# Nanobody mutations against a TetR/AcrR family transcriptional regulator from Thermomonosporaceae

Target sequence: MRCIERQRPPDDGASSGGPRSGDRRPGGLRLAEVYDPARPGLPRGRSSLPAPVVRKAQRERLLGAVISAVAEHGYPGTTVAMVVARARVSRKAFYDHFTGLEDCFLTALADAQKVILRELMNAPKGLGEKPSPLAVLQAGLRSYLTLCAREPEYARCILVELPAVGPRALKGRNKAYGAVADVLRLWREHAAKRHPEWPPVEETAYRAAVGAIAELITAHVCAGDAAGLPALHGPLTAILLRILAAPLPYDG

Starting nanobody (both chains are numbered sequentially): QVQLVESGGGLVQAGGSLRLSCAASGRTSSINAMGWFRQAPGKEREIVGAITWLFDVTYYADSVRGRVTISRDYAQNTVYLQMNSLKPEDTAVYYCAAEEEATVYPKTKPEDYDYWGQGTQVTVSS

The structures and effects described here come from computation and are plausible predictions that no experiment has checked.

## Y105W

What happens when the nanobody's CDR3 residue Tyr105 becomes tryptophan?

Prediction: Y105W is predicted to destabilize the complex relative to the starting design, our first reference. Tyr105 hydrogen-bonds to target Arg185 and rests against target Leu186, whereas the candidate cannot be placed reliably. Tryptophan is bulkier and lacks the hydroxyl, so it may fit this partly polar site poorly.

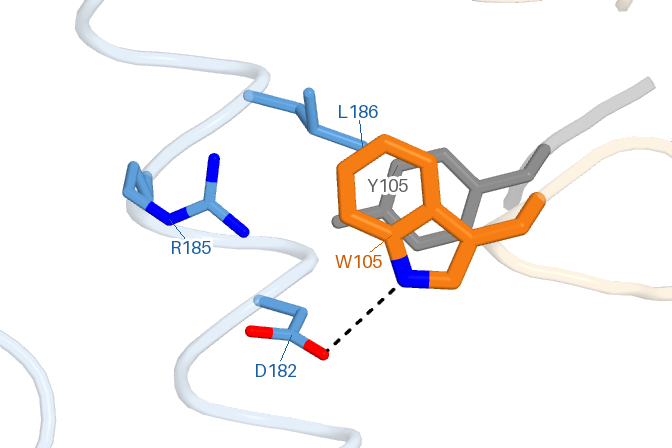
Y105W beside target Asp182, Arg185 and Leu186, with the old side chain gray, the new one orange and target residues blue. Here and below, any dashes link polar atoms that lie close in one sampled model; some don't hold up in repeat predictions, and the text doesn't count them.

## S30G, L54Y and F55R

How does S30G in CDR1 combine with L54Y and F55R in CDR2?

Prediction: The combination is expected to be strongly deleterious. In the reference, Ser30 grazes target Lys125, and Leu54 lies against target Met121 and Pro124. Phe55 nestles among target Val136, Val183, Leu186, Trp187 and His190, its backbone hydrogen-bonding to His190. The candidate has no dependable binding mode. A charged arginine in that largely hydrophobic pocket is a plausible cause, though the mutations are not tested separately.

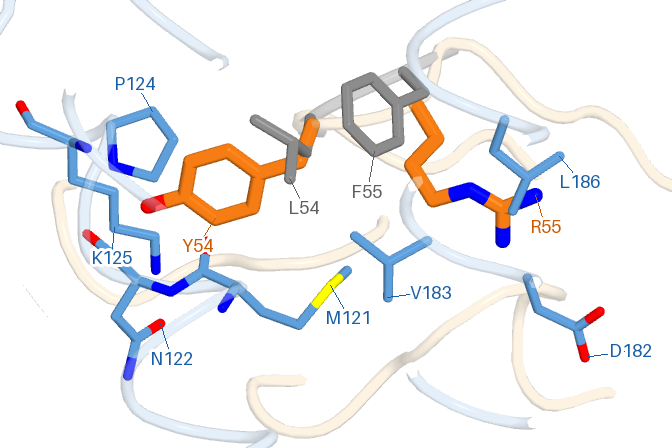
F55R and L54Y laid onto the reference pose, near target Met121, Pro124, Val183 and Leu186.

## I31T

What does threonine do in place of Ile31 in CDR1?

Prediction: I31T is predicted to stabilize the complex, and this candidate becomes the reference. Ile31 makes a backbone hydrogen bond to target Lys125, while Thr31 packs against that lysine. The nanobody's Trp53 gains contact with target Pro124 and Lys125, plus a hydrogen bond to the backbone of target Glu129. Meanwhile, nanobody Ser29 loses its bond to Lys125, and Ala102 and Val104 leave target Arg118 and Leu186, respectively. The smaller threonine may let the neighboring loops settle more favorably.

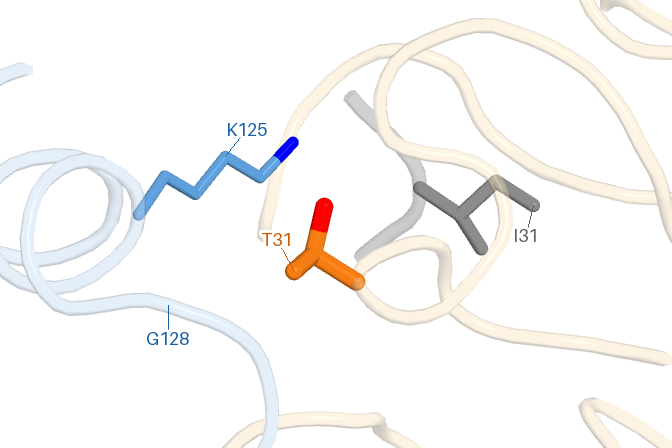
I31T near target Lys125 and Gly128, with the old binder laid onto the new pose.

## F55Y

How does the complex respond to tyrosine at CDR2 position 55?

Prediction: A large destabilization is predicted. Phe55 sits against target Val136, Leu186, Trp187 and His190, but with Tyr55 no convincing pose emerges. The only addition is a hydroxyl, which suggests that the pocket lacks either room or a hydrogen-bonding partner for it.

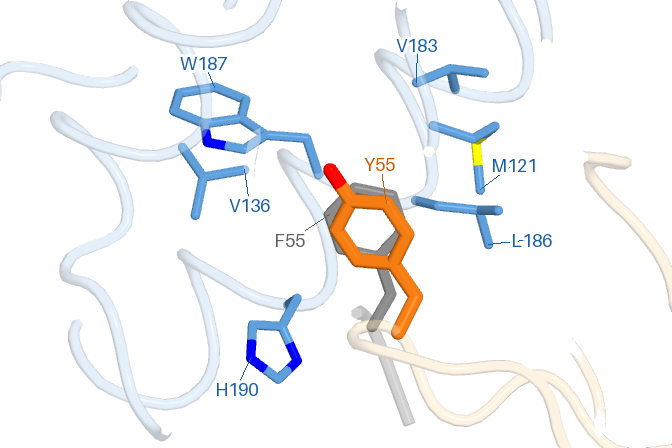
F55Y amid target Met121, Val136, Val183, Leu186, Trp187 and His190.

## Y105E

What is the effect of glutamate at CDR3 position 105?

Prediction: This mutation is predicted to be deleterious. Tyr105 leans on target Leu186 in the reference, whereas Glu105 makes no lasting contact, even with target Arg185 nearby. The nanobody's Trp53 also loses its packing on target Lys125, and Phe55 on target Val136. Glutamate probably cannot replace the ring's nonpolar surface.

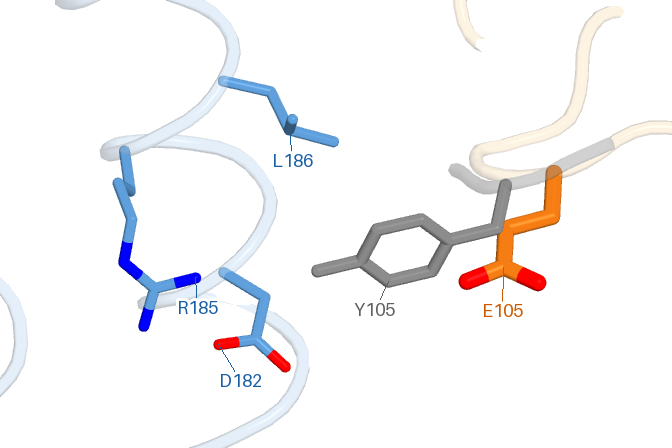
Y105E near target Asp182, Arg185 and Leu186.

## S30L, E101K and Y105F

What follows from S30L in CDR1 together with E101K and Y105F in CDR3?

Prediction: These mutations are predicted to destabilize the complex severely. In the reference, Ser30 touches target Glu129, Glu101 forms a salt bridge with target Arg118, and Tyr105 contacts target Leu186. The candidate's position on the target is uncertain. Lys101 could repel Arg118, and Phe105 lacks a hydroxyl for hydrogen bonding, but no single mutation can be blamed.

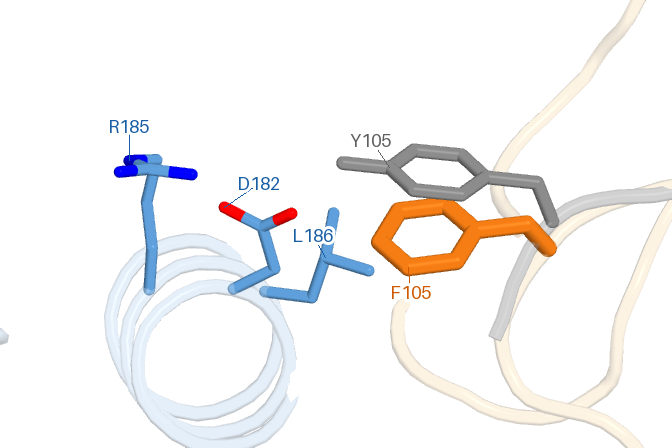
Y105F laid onto the reference pose, beside target Asp182, Arg185 and Leu186.

## A102P, V104I and K107R

How does a candidate with A102P, V104I and K107R, all in CDR3, fare?

Prediction: The set is predicted to be beneficial and is carried into the new reference. Pro102 keeps alanine's contacts with target Met121 and Asn122 and adds Arg118, although it gives up a backbone hydrogen bond to Asn122. Val104 touches target Met121 and Val183, while the longer Ile104 reaches Leu117, Ala179, Asp182 and Val183. Neither lysine nor arginine at 107 engages the target steadily.

Elsewhere, nanobody Trp53 and Glu100 lose hydrogen bonds to target Glu129 and Lys125, respectively, and Leu54 leaves target Val136. Fuller packing against the target's helices may outweigh these losses, but this comparison cannot divide the credit.

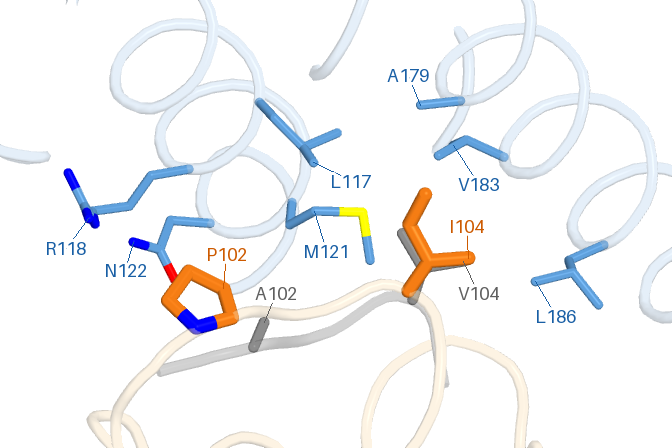
V104I and A102P against target Leu117, Arg118, Met121, Asn122, Ala179 and Val183.

## A33E

What changes when Ala33 in CDR1 becomes glutamate?

Prediction: Stabilization of the complex is predicted, so A33E joins the reference. Neither residue makes a persistent target contact. Nearby, nanobody Thr31 trades a backbone hydrogen bond to target Lys125 for packing against it, and Glu100 regains its backbone bond to that lysine. Glu101 gains packing on target Arg118 as Pro102 loses it, and Ile104 leaves target Asp182. The effect may be indirect, since these exchanges do not clearly explain it.

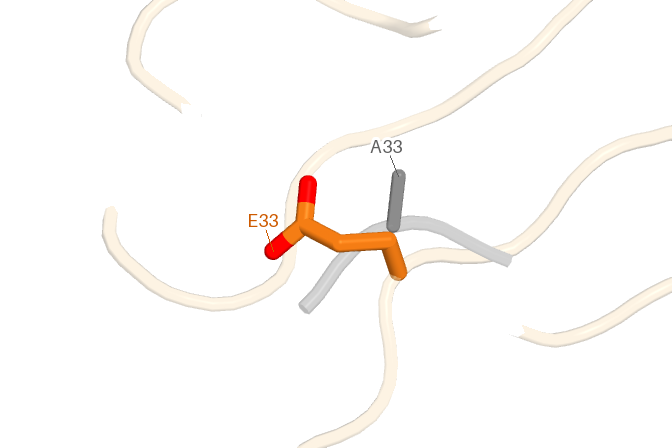
A33E, with no target residue close enough to be drawn.

## P102A

What if CDR3 position 102 returns to alanine?

Prediction: The reversion is predicted to be deleterious, and Pro102 stays. Proline packs against target Met121 and Asn122. Alanine keeps the Met121 contact but swaps packing on Asn122 for a backbone hydrogen bond, while nanobody Leu54 regains target Val136. This single mutation supports a contribution from proline itself, perhaps through its ring surface or a stiffer loop.

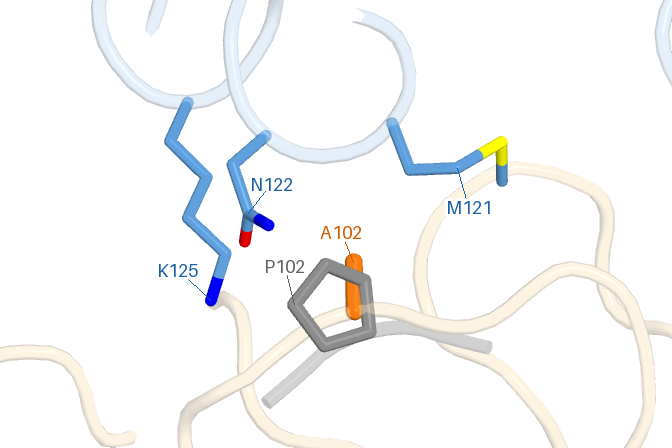
P102A beside target Met121, Asn122 and Lys125.

## D56E

What does lengthening Asp56 in CDR2 to glutamate do?

Prediction: D56E is predicted to be neutral, leaving the reference unchanged. Asp56 only brushes target His190, whereas Glu56 rests against it, and nanobody Leu54 picks up target Val136. The added contact brings no evident advantage, and either acidic residue seems acceptable here.

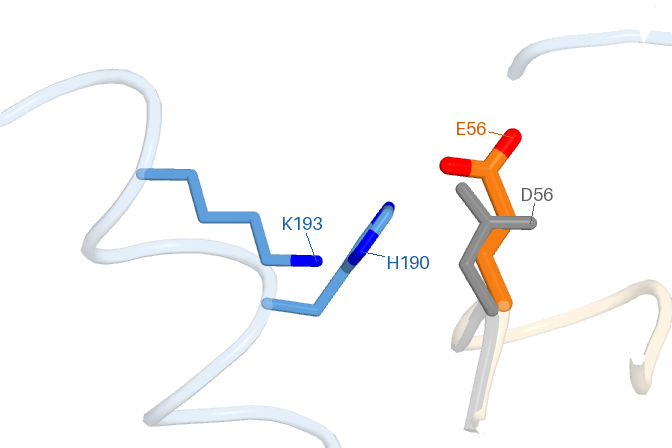
D56E near target His190 and Lys193.

## T31N, F55G and P102V

What comes of combining T31N in CDR1, F55G in CDR2 and P102V in CDR3?

Prediction: The candidate is expected to be much less stable in complex than the reference. Thr31 ordinarily contacts target Lys125, Pro102 meets target Met121 and Asn122, and Phe55 fills the pocket by target Trp187. After the mutations, no reliable arrangement is found. Glycine would leave that pocket empty, a likely cost given the sensitivity to F55Y, although the other mutations may contribute.

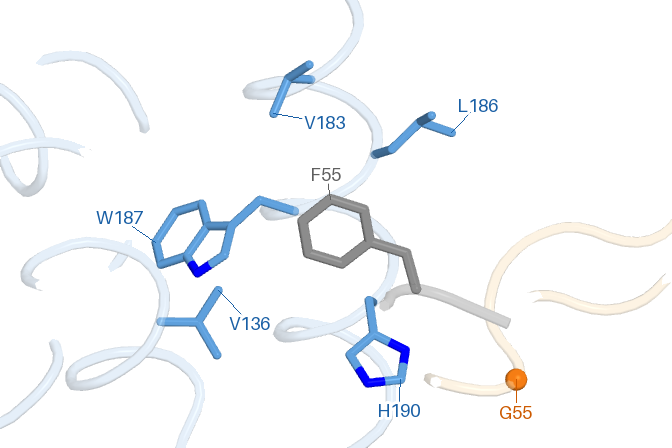
F55G laid onto the reference pose, among target Val136, Val183, Leu186, Trp187 and His190.

## T31I, W53E and I104V

How do T31I in CDR1, W53E in CDR2 and I104V in CDR3 act together?

Prediction: They are predicted to be highly deleterious. The pose shifts, and Ile31 makes a backbone hydrogen bond to target Lys125 in place of threonine's packing. Trp53 covers target Pro124 and Lys125, but Glu53 scarcely reaches the lysine. Of Ile104's target partners, Leu117, Met121, Ala179 and Val183, valine keeps only Met121. Nanobody Leu54, Glu100 and Glu101 also lose interactions with target Pro124, Lys125 and Arg118, respectively. Reduced nonpolar contact in several loops probably underlies the result.

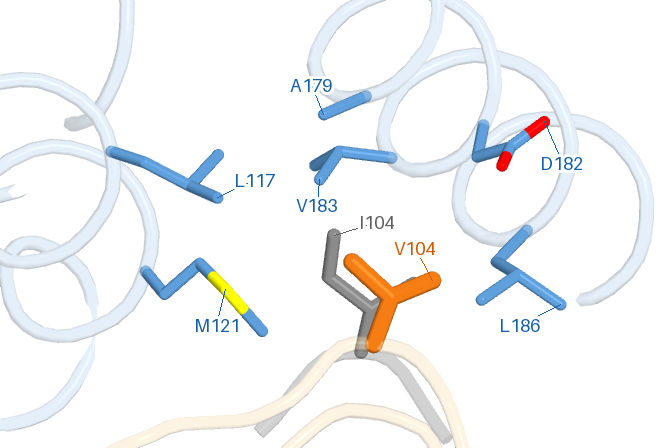
I104V near target Leu117, Met121, Ala179 and Val183.

## W53D, I104V and Y105R

What about W53D in CDR2 alongside I104V and Y105R in CDR3?

Prediction: Marked destabilization is predicted for this combination. In the reference, Trp53 and Ile104 supply the packing just described, while Tyr105 hydrogen-bonds to target Asp182 and Arg185 and packs against Asp182 and Leu186. The candidate finds no well-defined pose. Replacing two aromatic rings with charges while shortening Ile104 plausibly removes too much hydrophobic surface, though the individual costs are unknown.

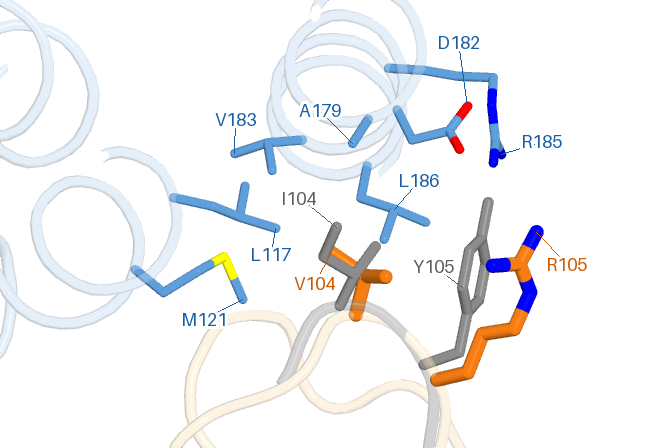
I104V and Y105R near target Leu117, Met121, Asp182, Arg185 and Leu186.

## D56S

What is the effect of serine at CDR2 position 56?

Prediction: D56S is predicted to destabilize the complex, so Asp56 is retained. Both residues make only glancing contact with target His190, which leaves the difference unexplained. Since glutamate is tolerated, the negative charge may matter.

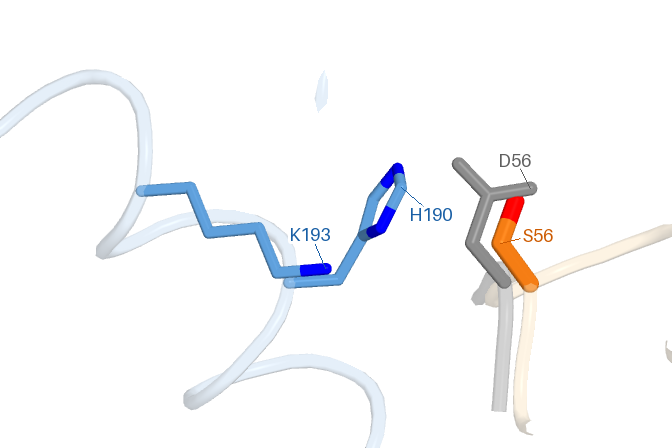
D56S near target His190 and Lys193.

## The resulting design

The best design carries I31T, A33E, A102P, V104I and K107R. Its interface is modelled with confidence, and it is predicted to form a much more stable complex than the starting nanobody.

Final sequence: QVQLVESGGGLVQAGGSLRLSCAASGRTSSTNEMGWFRQAPGKEREIVGAITWLFDVTYYADSVRGRVTISRDYAQNTVYLQMNSLKPEDTAVYYCAAEEEPTIYPRTKPEDYDYWGQGTQVTVSS

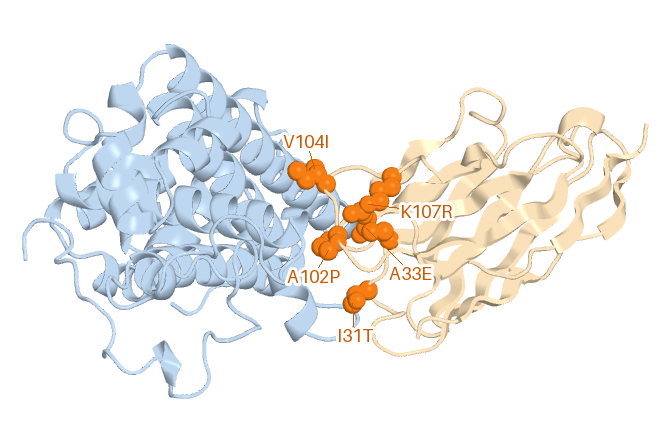
The whole final complex, with the target pale blue, the nanobody pale orange and the side chains that differ from the start as orange spheres.

## What this target wants from a binder

The predictions favor hydrophobic packing on the target's helices, bordered by polar contacts. In CDR2, they favor phenylalanine at 55 for the pocket formed by target Val136, Leu186, Trp187 and His190, where even an added hydroxyl is costly. Nanobody Trp53 and Leu54 cover target Pro124, Val57 meets target Leu186, and position 56 prefers an acidic residue to serine.

In CDR3, they favor proline at 102 against target Met121 and Asn122, and tyrosine at 105 to combine packing on target Leu186 with hydrogen bonds to Asp182 and Arg185. Isoleucine at 104, against target Leu117, Met121, Ala179 and Val183, and glutamate at 101, paired with target Arg118, also appear suitable, though neither is tested alone. Target Lys125 is held by nanobody Thr31, Trp53 and a backbone hydrogen bond from Glu100, and glutamate at 33 seems to help indirectly.

The predictions argue against tyrosine at 55 and tryptophan or glutamate at 105. On the weaker evidence of combined mutations, they also discourage arginine or glycine at 55, acidic residues at 53, lysine at 101 and a shorter side chain at 104.